# Side-chain changes in a minibinder against a GAF domain-containing protein

The target is a GAF domain-containing protein from Geobacteraceae.

Target sequence: MKLEEICAKLDALLATRPGAAEKVESAVDALCRIFTVERNEVAIFALDRERDAFSFIWPDDLRKSGSIPFTADRSLLAITARQRRGSLNNNFASTPHLFVFESFGKEKTGPIQRIMSAPMLKGEELAGVVQVCRKGPDADASVRRFTEPELAALCAIANVLARHL

Starting binder sequence: SSELLKYLNPENYEEDLRSGRFMVFAIQKIPQVRSEEEVELFRQLLAAMEEVIRTGDLEDWERARLEFLYEYLREELAKAERRVQ

Predicted complex (target, then binder):
Amino acid sequence: MKLEEICAKLDALLATRPGAAEKVESAVDALCRIFTVERNEVAIFALDRERDAFSFIWPDDLRKSGSIPFTADRSLLAITARQRRGSLNNNFASTPHLFVFESFGKEKTGPIQRIMSAPMLKGEELAGVVQVCRKGPDADASVRRFTEPELAALCAIANVLARHL
Amino acid sequence: SSELLKYLNPENYEEDLRSGRFMVFAIQKIPQVRSEEEVELFRQLLAAMEEVIRTGDLEDWERARLEFLYEYLREELAKAERRVQ
Repeated sequence: MKLEEICAKLDALLATRPGAAEKVESAVDALCRIFTVERNEVAIFALDRERDAFSFIWPDDLRKSGSIPFTADRSLLAITARQRRGSLNNNFASTPHLFVFESFGKEKTGPIQRIMSAPMLKGEELAGVVQVCRKGPDADASVRRFTEPELAALCAIANVLARHL
Repeated sequence: SSELLKYLNPENYEEDLRSGRFMVFAIQKIPQVRSEEEVELFRQLLAAMEEVIRTGDLEDWERARLEFLYEYLREELAKAERRVQ
């Protein structure tokens, strides 16, 4: 299926969802299917210009913990927002970073090895950031690398999400 | 205030640390600290964090992430200390 068809179907699907929670669930499910990742390998952040911070749209369990200020400038989130360009890092586990949705312990499968980070843009206006990752104990072939075409797909999908989330 | 007391309880703190909830809380709240009382509470939380890093049942990568976070939060707390002097 071509990227344009994926975006059109996602746009139509999200337009039919009756509320914010249903739109988020549908967006997360679509990201998981398109990129073959788990729900704990996706994060969606909304820009809150009034607080100069990002709030979690997803995962749900981090929403109550607060917002991530723009001044947390050692985070990939802040870098993506500032540059307004998608980025791909297939060596993320060896890159020093603040961890935002890289949790330890139960049901966690290791550090983030691969990550894509894409701005959610309405034209030139930044609405948020979406991140898709693959976790695993080692950066080997079992944790499949992301490709530049996949990053381009995420950036296009991120702009669909910007209109609905 | 009650949010900080939650993180001083050992039963809550380790899970919040491992889940990322403490990190989100701390990177948001330390820049907002404006009293010596709040500074001291964060000193206690960072001391507890350092102990978990030292003695916790952590994989090498988990320890590295907490060490990076710890150093980042120490820098932010030092700024808060200067603000409240």

Every structure and binding outcome described here is computed rather than measured.

## Trial 1: E62D

The starting design serves as the current lead. E62D shortens a glutamate in binder helix 5 that rests against target F104. With this change, the binder is predicted to bind less tightly, so E62 stays.

D62 still touches F104 and adds a hydrogen bond to the backbone of target G105. However, binder W61 loses target F104, binder R65 loses its bond to the target A93 backbone, and binder I27 loses target I68. These losses may outweigh the local gain.

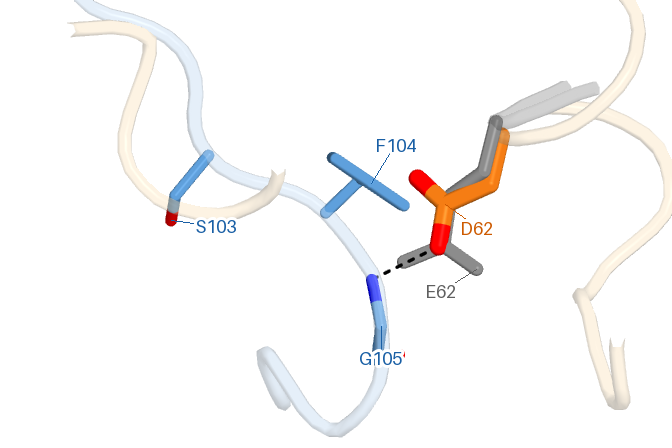
E62D beside target S103, F104 and G105, with the old side chain in gray, the new one in orange and target residues in blue. In every panel, a dashed line is a polar contact in that particular model; some don't hold up in repeat predictions, and the text doesn't count them.

## Trial 2: Q28N

Q28N shortens a glutamine in binder helix 3 that lies against target G66 and S67 and hydrogen-bonds to the S67 backbone. The prediction classifies the change as affinity-neutral, and it is not kept.

N28 gives up the packing but preserves the hydrogen bond, which suggests that the length of glutamine is unnecessary beside this target loop.

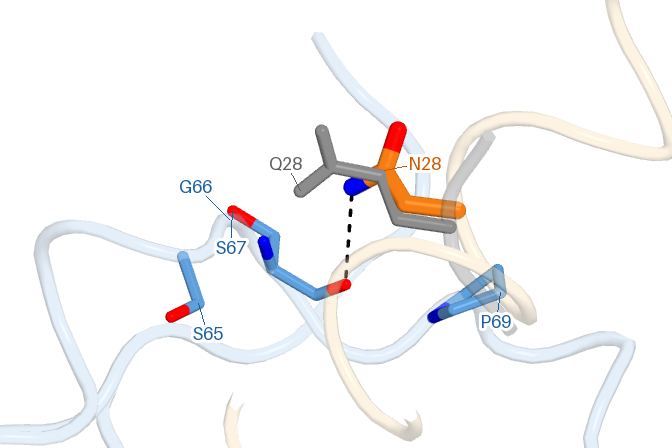
Q28N with target S65, G66, S67 and P69.

## Trial 3: F68W

F68W enlarges an aromatic residue in binder helix 5 that contacts target R74, P96, H97 and L98. Placed in the current lead, it leaves predicted binding about where it was, and F68 remains.

W68 keeps target P96 and H97 but exchanges R74 and L98 for T95. The larger ring seems to trade one patch of surface for another of similar value.

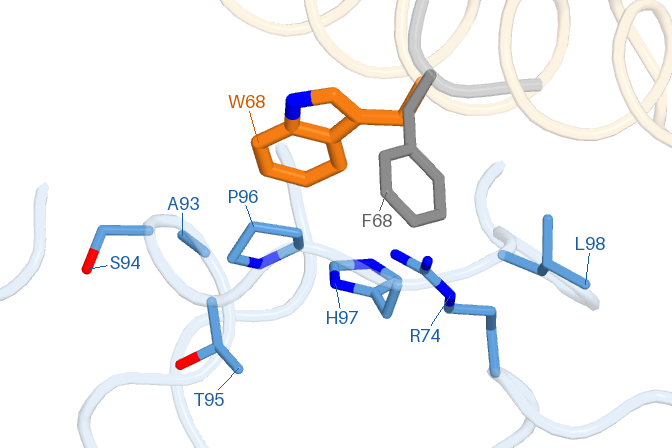
F68W with target R74 and the stretch from A93 to L98.

## Trial 4: L69I

L69I moves the branch point of a leucine in binder helix 5 that touches target F99. Judged against the current lead, it confers no clear change in modelled binding and is set aside.

I69 also touches F99. Elsewhere, binder V24 gains target V100, while binder I27 and L66 lose target I68 and F99, respectively. Either aliphatic side chain apparently suits this nonpolar spot.

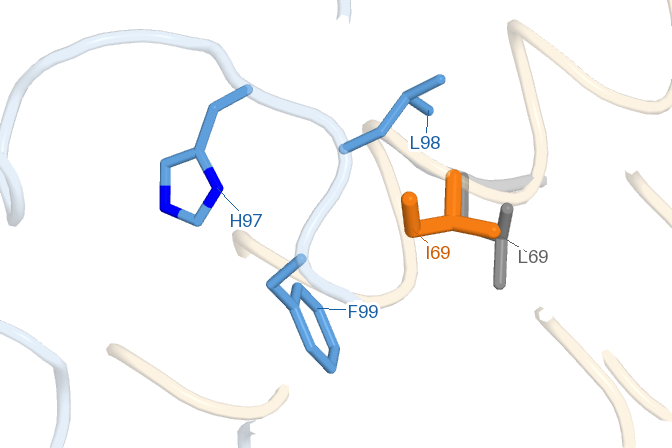
L69I with target H97, L98 and F99.

## Trial 5: I27P

I27P replaces an isoleucine in binder helix 3 that sits against target I68 and P69. With the binder modified in this way, its predicted affinity falls, and I27 is retained.

P27 meets target L98 and F99 instead, and neighboring contacts rearrange, with binder M23 losing target F99 and V100. Proline lacks the backbone NH used in helical hydrogen bonding, so it may distort the helix as well as remove useful hydrophobic bulk.

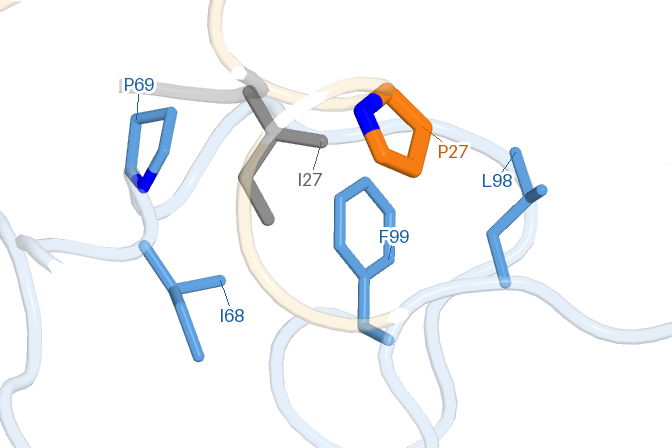
I27P with target I68, P69, L98 and F99.

## Trial 6: Y72L

Y72L removes an aromatic ring in binder helix 5 that leans on target R74 and L98. With Y72L, the binder is predicted to bind about as tightly, and the current lead stands.

L72 only grazes target D73 and L98, while a salt bridge appears between binder E59 and target K108. Either the tyrosine contributes little, or the new charge pair offsets its loss.

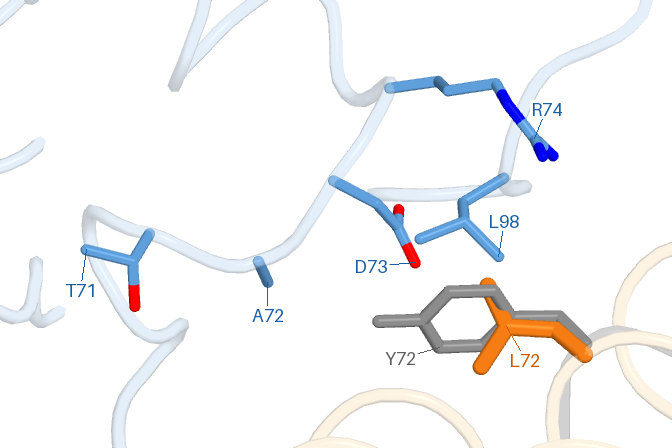
Y72L with target T71, A72, D73, R74 and L98.

## Trial 7: G20A

G20A adds a methyl group in binder helix 3, where glycine makes only faint contact with target L62 and F99. The change is computed to be affinity-enhancing, and this variant becomes the current lead.

A20 settles against target L62, and binder I27 gains target L98, although a few other nonpolar contacts lapse. The methyl group probably fills a hydrophobic gap, and alanine may also steady the helix better than flexible glycine does.

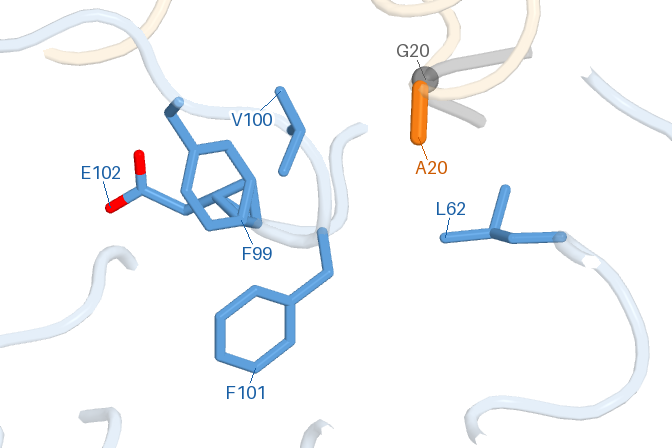
G20A with target L62 and F99 through E102.

## Trial 8: F68V

F68V puts a small branched side chain in place of the binder ring that now contacts target P96, H97 and L98. Introduced into the current lead, it leaves expected binding essentially unchanged and is not adopted.

V68 reaches only L98. Since both tryptophan and valine are tolerated, the broad contact made by phenylalanine seems to matter less than its extent would suggest.

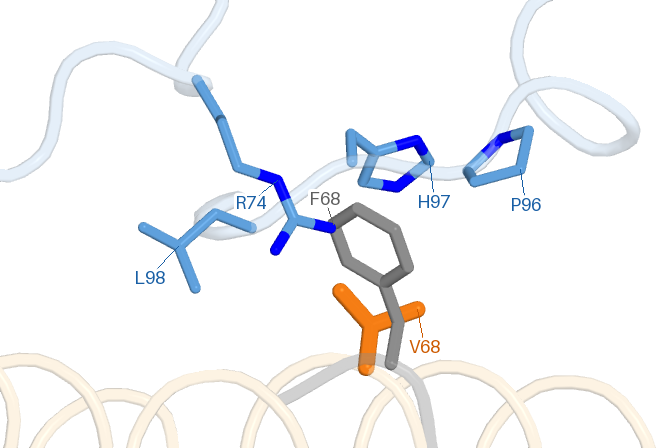
F68V with target R74, P96, H97 and L98.

## Trial 9: A20Y

A20Y places a large aromatic residue where the binder's alanine touches target L62. Compared with the current lead, it confers diminished binding in the prediction, so A20 stays.

Y20 keeps L62 and adds target V100 and F101, so the contacts alone do not explain the decline. The rigid ring may fit awkwardly, or its hydroxyl may be costly to bury among nonpolar residues.

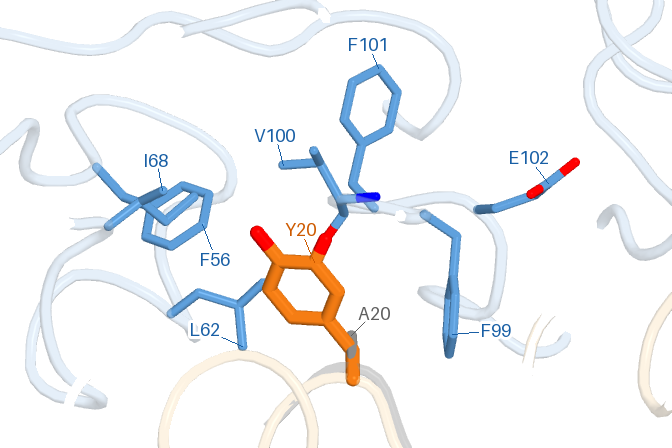
A20Y with target F56, L62, I68 and F99 through E102.

## Trial 10: I27N

I27N substitutes a polar amide for the helix 3 isoleucine, which now contacts target P69 and L98. The binder's computed affinity falls sharply, and the change is discarded.

N27 merely brushes target P69, A72 and L98. An amide pays a price for leaving water and probably finds little compensation on this nonpolar surface. Together with the proline result, this points to a need for a substantial hydrophobic side chain that a helix can accommodate.

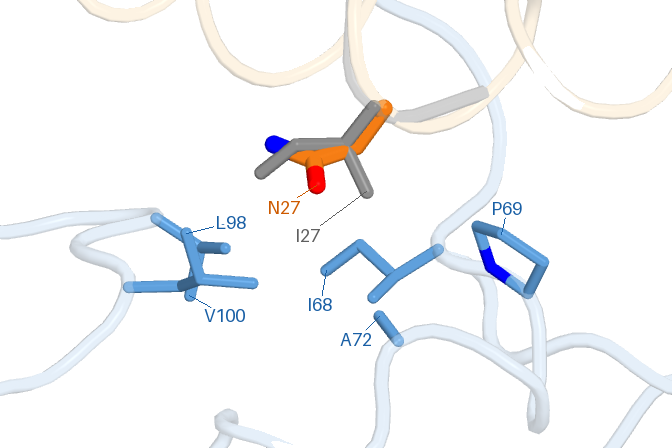
I27N with target I68, P69, A72, L98 and V100.

## Trial 11: L69H

L69H introduces an imidazole ring into binder helix 5, where leucine now makes only glancing contact with target L98. With L69H, the binder is expected to bind less tightly, and L69 remains.

H69 contacts target L98 and F99, but binder R65 loses its packing against target E102. Given that isoleucine is tolerated, the likely problem is a polar ring in nonpolar surroundings, perhaps compounded by disturbance of R65 one helical turn away.

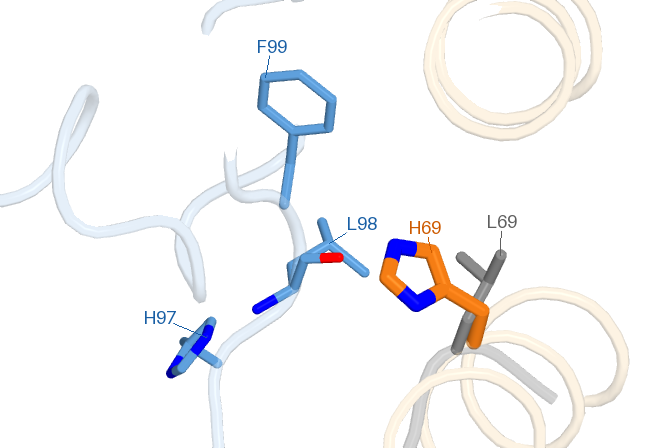
L69H with target H97, L98 and F99.

## Trial 12: E62K

E62K reverses the charge of the binder glutamate lying against target F104. The modelled effect is affinity-reducing, so the current lead is unchanged.

K62 finds no stable partner on the target. Aspartate keeps the negative charge and also fares worse, so this position seems to favor glutamate's particular combination of reach and charge.

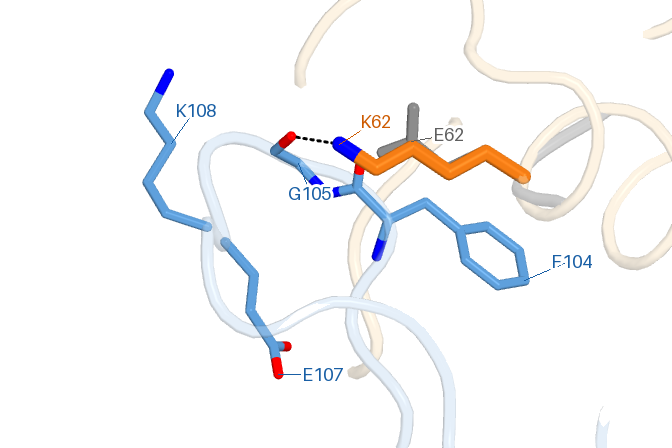
E62K with target F104, G105, E107 and K108.

## Trial 13: Q28S

Q28S puts a small hydroxyl side chain in binder helix 3, where glutamine now touches target G66 and hydrogen-bonds to both the backbone and side chain of target S67. Placed in the current lead, it shifts predicted binding favorably and is carried forward with G20A.

S28 fits against G66 and S67 and keeps the bond to the S67 backbone. Asparagine kept that bond without the packing, so serine's advantage may lie in providing both from a compact side chain with little flexibility to lose.

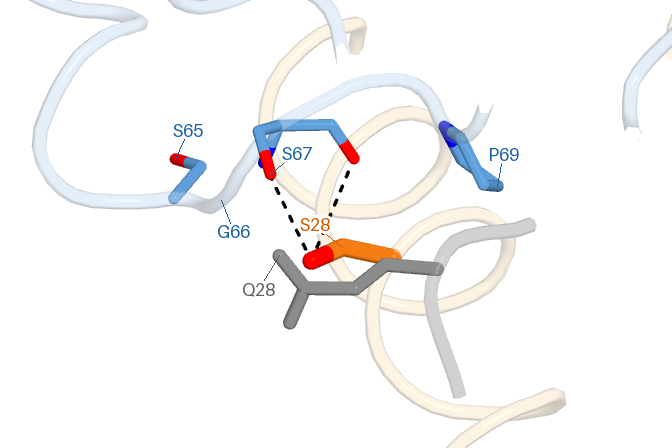
Q28S with target S65, G66, S67 and P69.

## Trial 14: S19P

S19P alters the binder loop just before helix 3, where serine lightly touches target S103. Judged against the current lead, it confers weaker computed binding and is dropped.

P19 makes similarly faint contact with target F104, so the contacts offer little explanation. Proline's restricted backbone may affect how the neighboring binder A20 is presented.

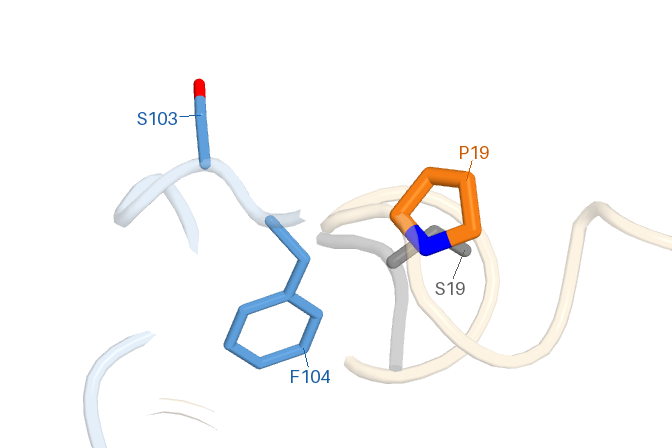
S19P with target S103 and F104.

## Trial 15: V24P

V24P replaces a valine in binder helix 3 that nestles among target F56, S65, G66 and I68. Through this change, predicted affinity falls, and V24 is kept.

P24 retains all of these but G66, and binder F25 gains a backbone hydrogen bond with target S65. However, binder A20 loses target L62 and its bond to target S103, and binder P31 loses target P69. Losses on both sides of the proline suggest that it bends or repositions the helix.

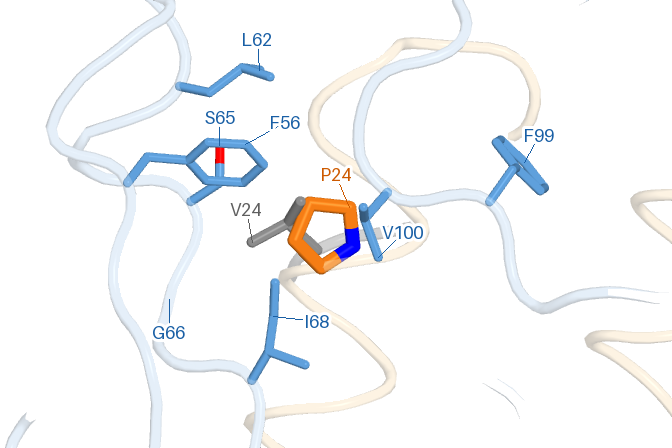
V24P with target F56, L62, S65, G66, I68, F99 and V100.

## Trial 16: R65V

R65V removes an arginine in binder helix 5 that hydrogen-bonds to target H97 and the target A93 backbone and forms a salt bridge with target E102. The prediction classes it as affinity-reducing, and R65 stays.

V65 touches only target F104, and the binder A20 backbone loses its bond to target S103. A small nonpolar contact apparently cannot replace the polar network that arginine's length and charge support.

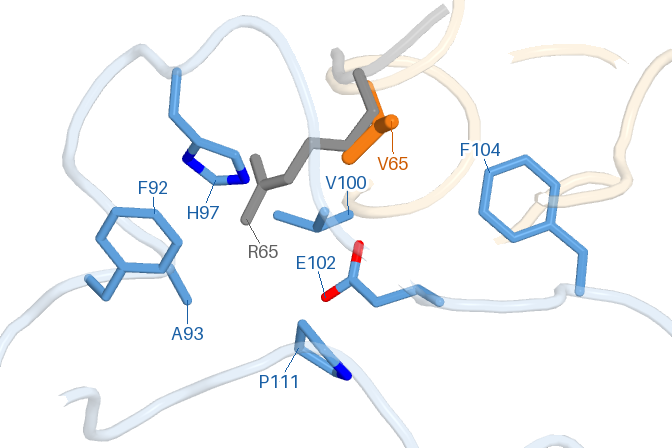
R65V with target F92, A93, H97, V100, E102, F104 and P111.

## Trial 17: A20L

A20L enlarges the binder alanine that contacts target L62 and bonds through its backbone to target S103. With A20L, the binder is predicted to bind about as tightly, so alanine is retained.

L20 reaches target L62, V100 and F101, as tyrosine did, but lacks the S103 bond. Added packing may balance that loss. The contrast with tyrosine suggests that shape and polarity matter here as well as which residues are touched.

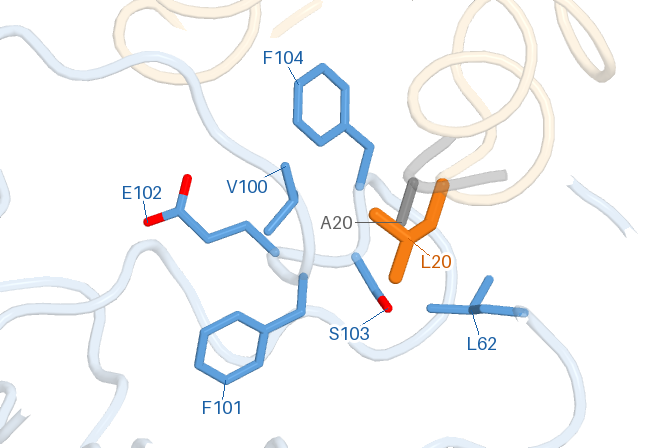
A20L with target L62 and V100 through F104.

## The final design and what the target favors

The best design overall is G20A+Q28S. It is predicted to bind far better than the start, and its interface is modelled with confidence.

Final binder sequence: SSELLKYLNPENYEEDLRSARFMVFAISKIPQVRSEEEVELFRQLLAAMEEVIRTGDLEDWERARLEFLYEYLREELAKAERRVQ

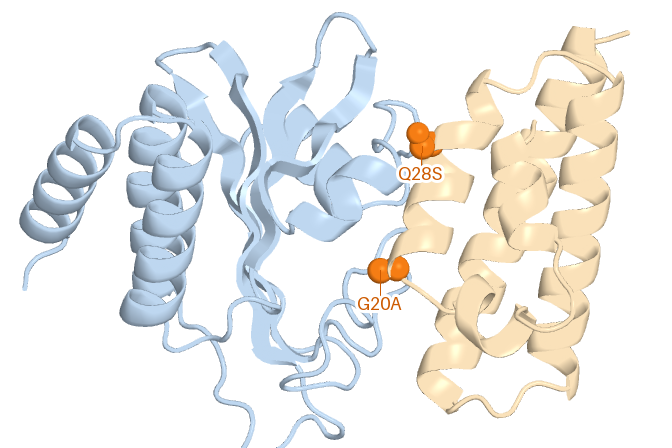
The final complex, with the target in pale blue, the binder in pale orange and the side chains changed by G20A+Q28S as orange spheres.

The predictions favor a binder that lays two helices across a target surface made largely of loops. On binder helix 3, position 27 is the most sensitive of those tested and favors hydrophobic isoleucine against target I68, P69 and L98. Binder V24 extends that nonpolar face toward target F56. Position 20 favors alanine or leucine against target L62, and position 28 favors a compact serine bonded to the target S67 backbone.

On binder helix 5, the predictions favor arginine at 65 to engage target A93, H97 and E102, glutamate at 62, and an aliphatic residue at 69, although the last two make no firm target contact in the final model. Positions 68 and 72 tolerate the hydrophobic replacements tried. Binder W61 and P31 also touch the target, and binder R21 and E75 form salt bridges with target D61 and R74, respectively, but their contributions are untested.

The predictions argue against proline at binder positions 19, 24 and 27, polar replacements at 27 and 69, glycine or tyrosine at 20, aspartate or lysine at 62, and trading the polar network at 65 for a small nonpolar side chain.